# Side-chain replacements in a nanobody against an LptE family protein

Target, an LptE family protein from Sphingobacteriaceae: MKKIVYLIAFTLFAHSLSGCYSFTGTSIPLSVKTYSVQFFENRAPLVDPTLSQKFTESLKDRISRQSPLALTKGFGDVNFEGTITGYRVEPVAFSSTGETGSAEQNRLTITVQVKCTNTKDEKQSFEQSFSQFENFSKTQNLSGVFQIELNQLIIDKLTTDIYNRAFSNW

Starting binder, a 117-residue nanobody: EVQLVESGGGLVQTGGSLRLSCTASGSISSFVTIGWYRQVPGTQYELVAGIIHLQPPAYEDSVKGRFTISRDNAKNTLYLQMNSLKPEDTGMYYCAGYRFGSDSRSWGQGTQVTVSS

Here is the predicted structure of the unmutated complex.
């Protein structure tokens, strides 16, 4: 008799706690508790061999920092998978003036293809390409510590875009 | 809007050591990248050592093995331990980095390092 009452009281208390999540996480339904990120293979030519690992870990970090979702190794309530499909350096095509600096840039662009499966709300699932870039001085070689820094800045932008696409339009 | 303040520069003999400090007005762990740049007047800034999010510290070849970058998150301070200093290490040293979500690098005012023969 007492054990049943405690079990019922605990169950009712747990239902009340579910309401707290709706107040703190207005964009993410309470039914979505876990996420997973599969390894993003790199299919782009001429790239840093660590780019796949850096991108994959950065996406996990973004989701963990900005959401209450727990990482799982399997297939979470929301699953991310995809590939890095582009890594290109192109000159910034034009300075229209004699203005110093504007004609002296290159652009590094990183492109990823992302499939996001939301098992709790299929309308939030997507398959989409994301691109982001950073401009840098034409006199600066894209190598060494500078390249590592620039890659991470672009990855930060990409993971922001992916996060917003997955979680901001509820 | 995060301020970075460098200290620890000075005059030192070849083979000597210095430790630079950079104190942030906000959380130093909020940076995607943060590191030490150096400049000889009339030249471009050179990224000497950096801490990059989720990666081991990175160094330019000319300082690798001699310089060590580290941070203390509790003190919001970035350090550069410079050993076996050479005259070519002379320059103005700046603490600079990018915060998560920012499109612009935050810069300190710099601290002078002079290595005498």
């Amino acid at each position: 008799m007492k054990k049943i009452v405690y079990l019922i009281a605990f169950t009712l208390f747990a239902h009340s706690l579910s309401g707290c999540y709706s107040f703190t996480g207005t964009s993410i339904p309470l039914s979505v508790k876990t996420y997973s990120v599969q390894f993003f293979e790199n299919r782009a030519p001429l790239v840093d061999p660590t780019l796949s690992q850096k991108f994959t870990e950065s996406l996990k970090d973004r989701i963990s920092r900005q959401s209450p979702l727990a990482l799982t190794k399997g297939f979470g309530d929301v699953n991310f998978e995809g590939t890095i499909t582009g890594y290109r350096v192109e000159p910034v095509a034009f300075s229209s003036t004699g203005e110093t600096g504007s004609a002296e840039q290159n652009r590094l662009t990183i492109t990823v293809q992302v499939k996001c499966t939301n098992t709790k709300d299929e309308k939030q699932s997507f398959e989409q390409s994301f691109s982001q870039f950073e401009n840098f001085s034409k006199t600066q070689n894209l190598s060494g510590v500078f390249q590592i820094e620039l890659n991470q800045l672009i990855i930060d932008k990409l993971t922001t875009d992916i996060y917003n696409r997955a979680f901001s339009n509820w | 809007e995060v301020q970075l303040v460098e200290s620890g520069g000075g005059l030192v003999q070849t083979g000597g050591s210095l430790r630079l400090s950079c104190t942030a007005s906000g959380s130093i762990s909020s940076f995607v990248t943060i590191g030490w740049y150096r400049q000889v007047p009339g030249t471009q800034y050179e990224l000497v050592a950096g801490i990059i999010h989720l990666q081991p510290p990175a160094y330019e070849d000319s300082v690798k093995g001699r310089f060590t970058i580290s941070r203390d998150n509790a003190k919001n301070t970035l350090y550069l331990q410079m050993n076996s200093l050479k005259p070519e290490d002379t320059g103005m040293y700046y603490c600079a980095g990018y915060r998560f979500g920012s499109d612009s690098r935050s810069w300190g005012q710099g601290t002078q390092v002079t290595v005498s023969s």

The site was mainly helical. One target segment supplied K54, S58 and D61, with R65 further along, and another ran from V145 through I148, E149, Q152 and L153 to D156. Strand residue E134 and loop residue T139 lay nearby. All three binder CDRs and part of the framework met this surface.

Nothing was measured: the structures and outcomes are all computational predictions. Each candidate was built on, and compared with, the reference, meaning the best design up to that point. Numbering is sequential along each chain and follows no antibody scheme.

## F100Y

Binder F100, in CDR3, packed against target R65. In this binder, F100Y was predicted to reduce binding. The candidate had no reliable pose, so its contacts could not be read. Tyrosine adds only a hydroxyl, which may have lacked room or a hydrogen-bond partner.

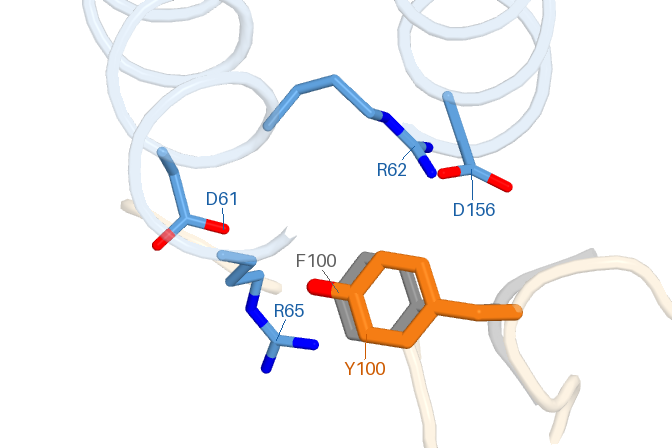
F100Y superposed on the reference pose near target D61, R62, R65 and D156, with the old side chain gray, the new one orange and target residues blue. Each close-up shows one of several predicted models, with close polar atoms joined by dashes; only those that persist from model to model count as bonds in the text.

## I52H, L54V and Y98F

In CDR2, I52 lay against target I148, E149 and Q152, and L54 against target E57 and S58. Y98, in CDR3, rested on target L153. Applied to the reference, I52H, L54V and Y98F together disfavored predicted binding. The placement became uncertain, and the loss could not be assigned to any one replacement.

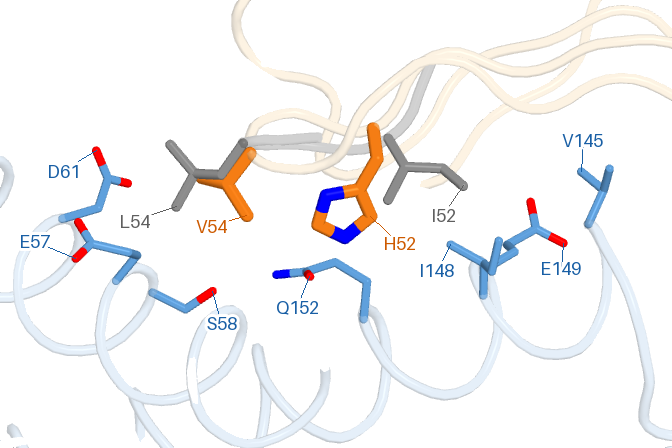
I52H and L54V superposed on the reference pose, amid target E57, S58, D61, I148, E149 and Q152.

## L54Q

This candidate changed only binder L54, the leucine on target E57 and S58. Predicted binding deteriorated with L54Q, and no dependable pose emerged. Although its neighbors were polar, leucine may have supplied nonpolar packing that a flexible amide could not match.

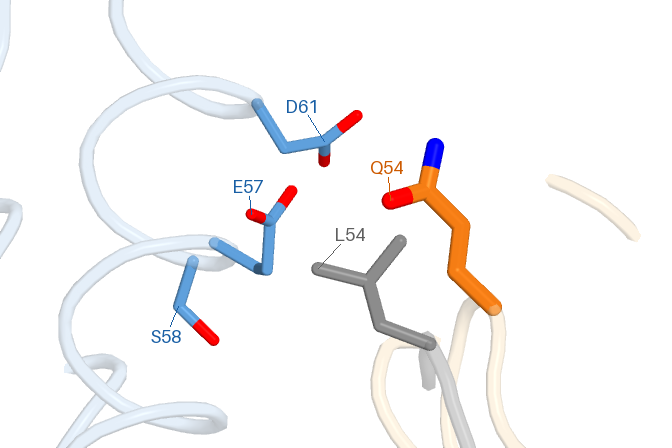
L54Q beside target E57, S58 and D61.

## Y59F, G101D and R105Q

Y59, in CDR2, grazed target V145. In CDR3, G101 grazed target D156 and R105 formed a salt bridge with target E149. The candidate carrying Y59F, G101D and R105Q was expected to bind more weakly than the reference. Its pose was unresolved. Removing the salt bridge and putting an acid near D156 were both plausible costs, but neither was tested alone.

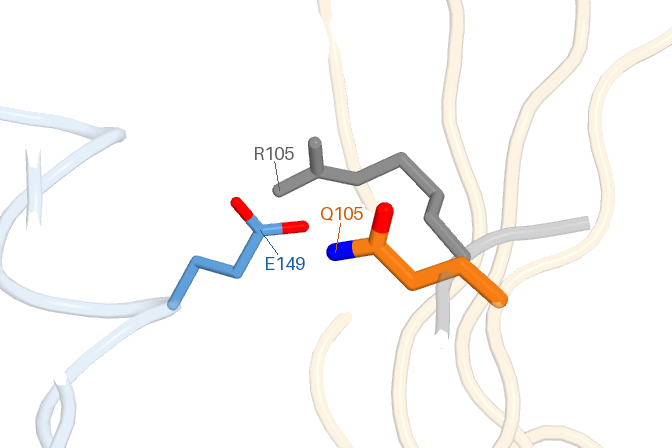
R105Q superposed on the reference pose, with target E149.

## V32Q, H53E and L54N

V32, in CDR1, packed against target Q152, L153 and D156. H53, in CDR2, hydrogen-bonded to target D61, and L54 lay on target E57 and S58. Together, V32Q, H53E and L54N reduced predicted binding, leaving no trustworthy pose. Glutamate could have repelled D61, and asparagine may have shared glutamine's drawback at position 54, though the effects were not separable.

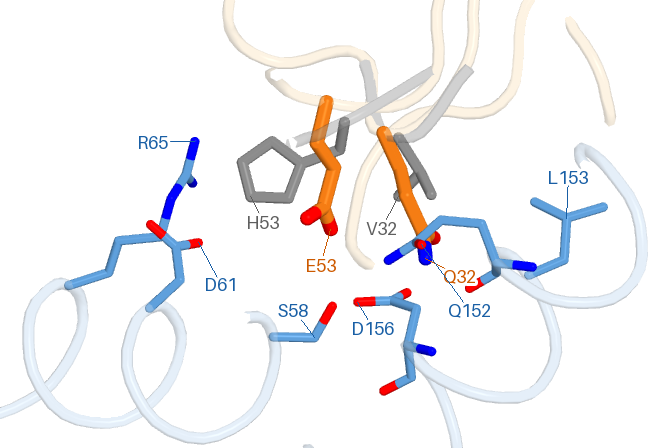
V32Q and H53E superposed on the reference pose, near target D61, R65, Q152, L153 and D156.

## I52T

Binder I52 sat on the helical patch formed by target I148, E149 and Q152. Applied alone, I52T was predicted to disfavor binding, and the nanobody could not be placed with confidence. Threonine keeps the branched shape but is smaller and carries a hydroxyl, which probably suited the nonpolar surface of I148 poorly.

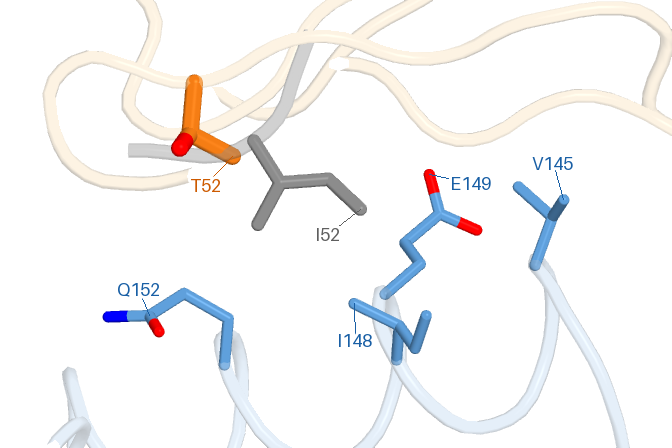
I52T superposed on the reference pose, with target V145, I148, E149 and Q152.

## A58F

A58, in CDR2, packed its methyl group against target V145. With A58F, modelled binding deteriorated relative to the reference. No clear pose was obtained. A phenyl ring is compatible with valine chemically, so its bulk was the likelier problem.

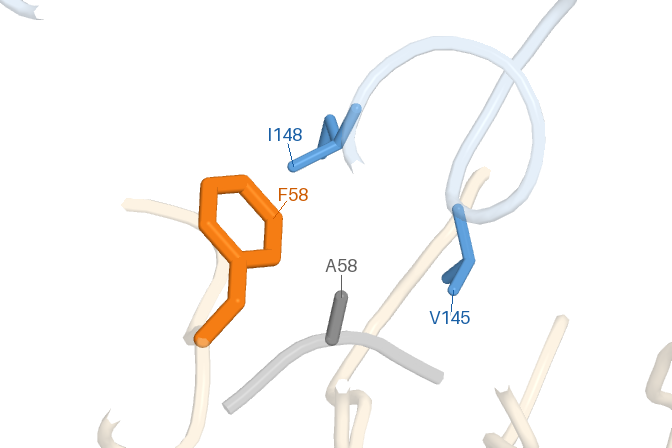
A58F beside target V145 and I148.

## S29G

S29, in CDR1, made only slight contact with target R65. The S29G candidate and the reference were predicted to bind about equally. Glycine still brushed R65, suggesting that the serine side chain contributed little. The starting design remained the reference.

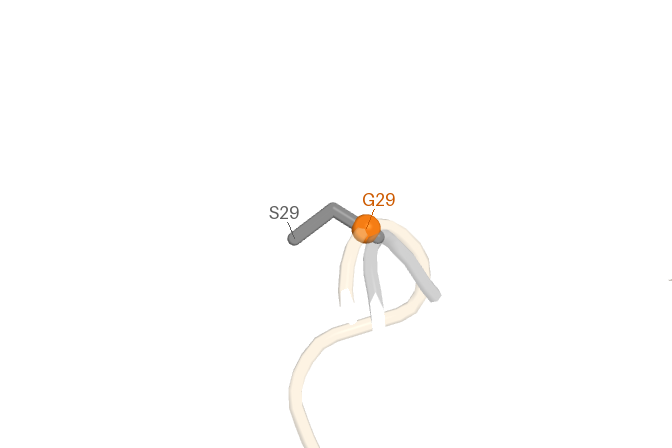
S29G, with no target residue close enough to be drawn.

## F100M

This replacement returned to binder F100 and its packing on target R65. In this binder, F100M lowered predicted binding and gave no settled pose. Methionine is nonpolar but lacks a flat ring to lay against arginine. Taken with F100Y, this suggested that the starting design preferred a ring without a polar substituent.

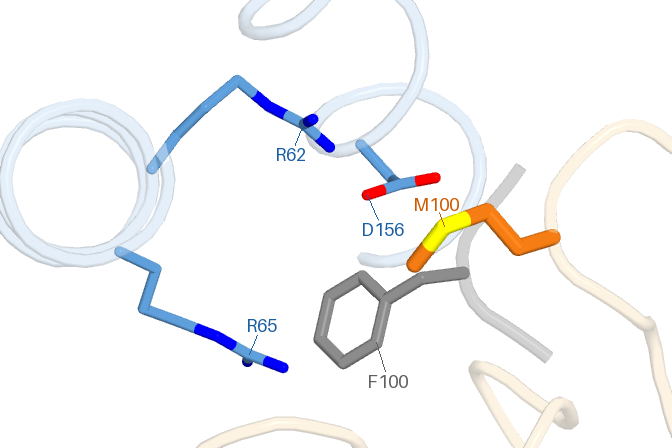
F100M near target R62, R65 and D156.

## G50A

G50, in CDR2, had no steady contact with the target. Applied to the reference, G50A strongly favored predicted binding. The alanine only grazed target V145, too little contact to explain so large a gain. The methyl may have filled a small gap or stiffened the base of CDR2. This candidate became the reference.

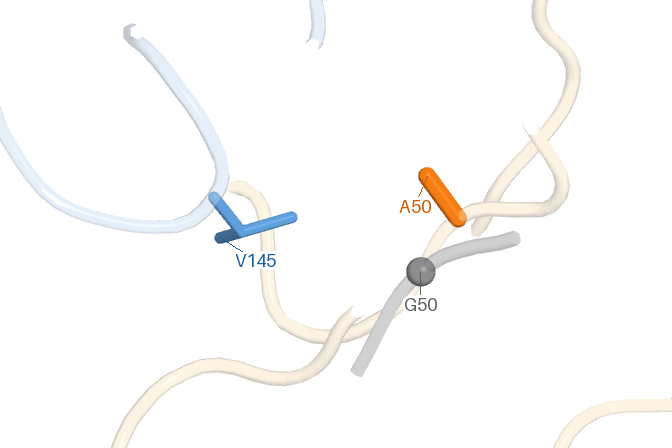
G50A beside target V145.

## S29Q

In the reference carrying G50A, binder S29 made no lasting target contact. Predicted binding held roughly steady with S29Q, and the glutamine found no partner either. Elsewhere, framework Q44 gained a hydrogen bond to target T139, while binder I52 lost its packing on target E149. Position 29 again appeared peripheral, and the replacement was not kept.

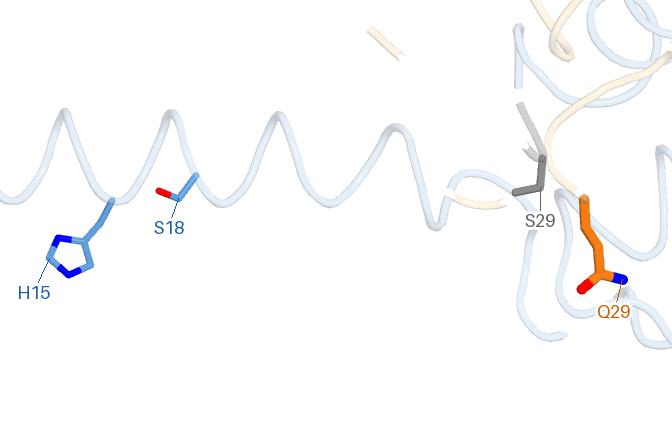
S29Q with target H15 and S18.

## Y98R

Binder Y98 packed against target L153. The Y98R candidate was predicted to bind more tightly than the reference. Arginine kept that packing and added a salt bridge to target E134, while binder Q44 gained packing on target T139. A long aliphatic stem with a charged tip apparently suited a leucine flanked by an acid, despite the like charge of target K157 nearby. Y98R was carried forward alongside G50A.

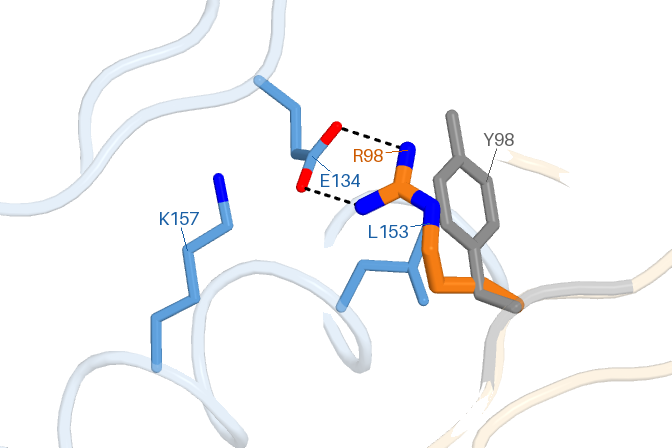
Y98R among target E134, L153 and K157.

## I52V

Binder I52 still lay against target I148, E149 and Q152. In this background, I52V left predicted binding essentially unchanged. Valine lost the E149 contact but kept the other two. Because valine and threonine are similar in size, polarity seemed the likelier fault in I52T, although the two were tested on different references. Isoleucine was retained.

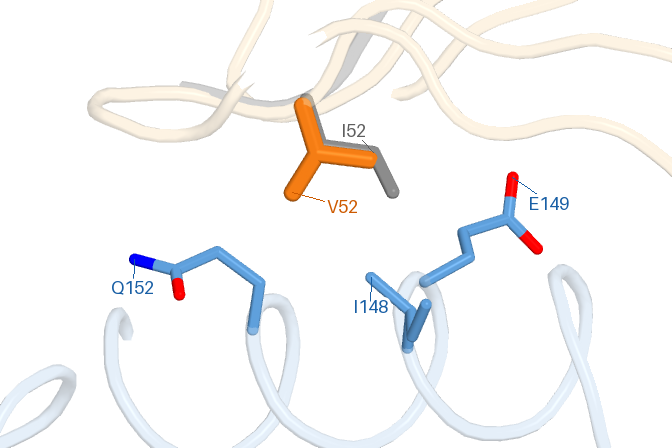
I52V against target I148, E149 and Q152.

## V32H, G101Y and D103Q

V32 packed on target Q152, L153 and D156. In CDR3, G101 lightly touched target D156, and D103 had no steady contact. Applied together, V32H, G101Y and D103Q favored predicted binding, and the candidate became the reference.

H32 kept the packing on Q152 and L153 and hydrogen-bonded to D156, whereas Y101 and Q103 made no steady target contact. Binder Q55 gained packing on target I148, and framework E60 gained a hydrogen bond to the backbone of target V145. Binder T33 and Y37 lost their hydrogen bonds to target E149, and T33 also left target L153. The histidine bond may have helped, as may shedding a negative charge near an acidic helix, but no replacement was isolated.

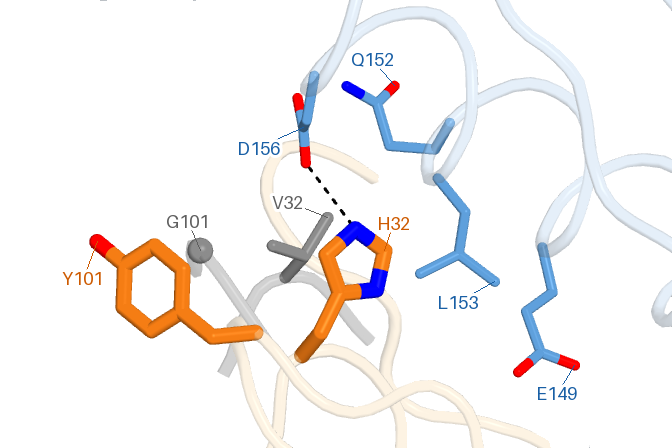
V32H and G101Y with target E149, Q152, L153 and D156.

## L54P, Q55K and Q103Y

L54 now packed on target S58 and D61. Its CDR2 neighbor Q55 lay against target K54 and I148 and hydrogen-bonded to target Q152, while Q103 had no steady contact. With L54P, Q55K and Q103Y, predicted binding deteriorated sharply, and no credible pose remained. Proline could have distorted CDR2, and lysine could have been repelled by K54, but the individual contributions were unknown.

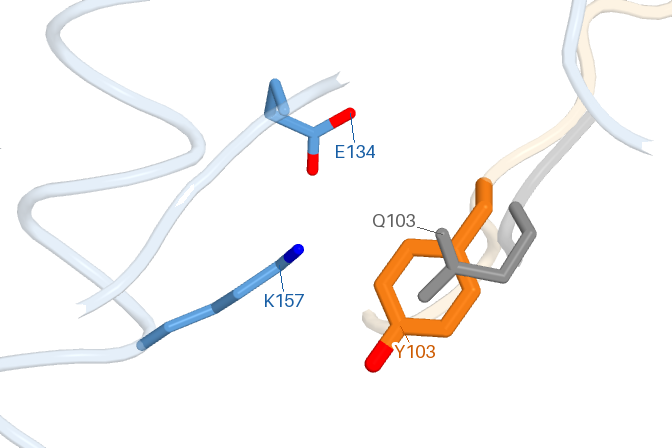
Q103Y superposed on the reference pose, with target E134 and K157.

## The resulting design

The best design carried V32H, G50A, Y98R, G101Y and D103Q. Its interface was modelled with confidence, and its predicted binding was far better than that of the starting nanobody.

Final binder: EVQLVESGGGLVQTGGSLRLSCTASGSISSFHTIGWYRQVPGTQYELVAAIIHLQPPAYEDSVKGRFTISRDNAKNTLYLQMNSLKPEDTGMYYCAGRRFYSQSRSWGQGTQVTVSS

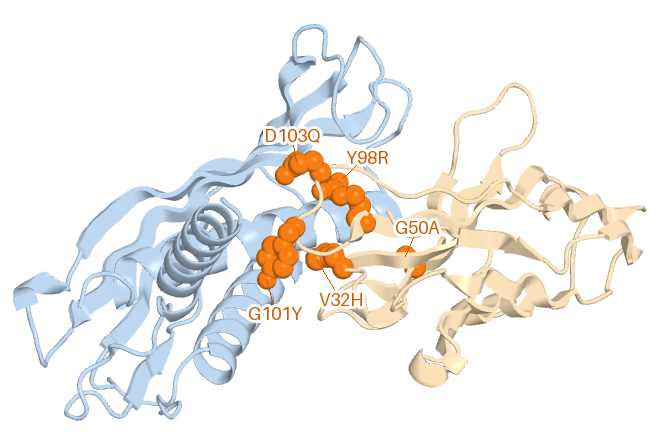
The whole final complex, with the target pale blue, the binder pale orange and the side chains that differ from the start as orange spheres.

## What the predictions favor against this target

The target helix from V145 to D156 carried most of the interface. Around V145 and I148, the predictions favored compact nonpolar binder residues: alanine at 50 and 58, and isoleucine or valine at 52, with framework L47 also packing on V145. Leucine at 54 covered the other helical segment, and every candidate that replaced it fared worse, although only L54Q did so as a single change.

The target's acids were met by cations and hydrogen-bonding side chains. Binder R98 paired with E134 while packing on L153, R105 paired with E149, and H32 and H53 both bonded to D156, the latter having started at D61. Binder Q55 bonded to target Q152. Of these, only R98 was supported by a single replacement.

The predictions argued against bulk at binder position 58 and against a polar side chain at 52 or 54. Tyrosine and methionine were both poorer than F100 in the starting design, though F100 was not among the final design's main contacts. Added acids near target D61 or D156 and a lysine near target K54 were suspect, but appeared only in combined replacements. Position 29 tolerated both glycine and glutamine, with no predicted gain.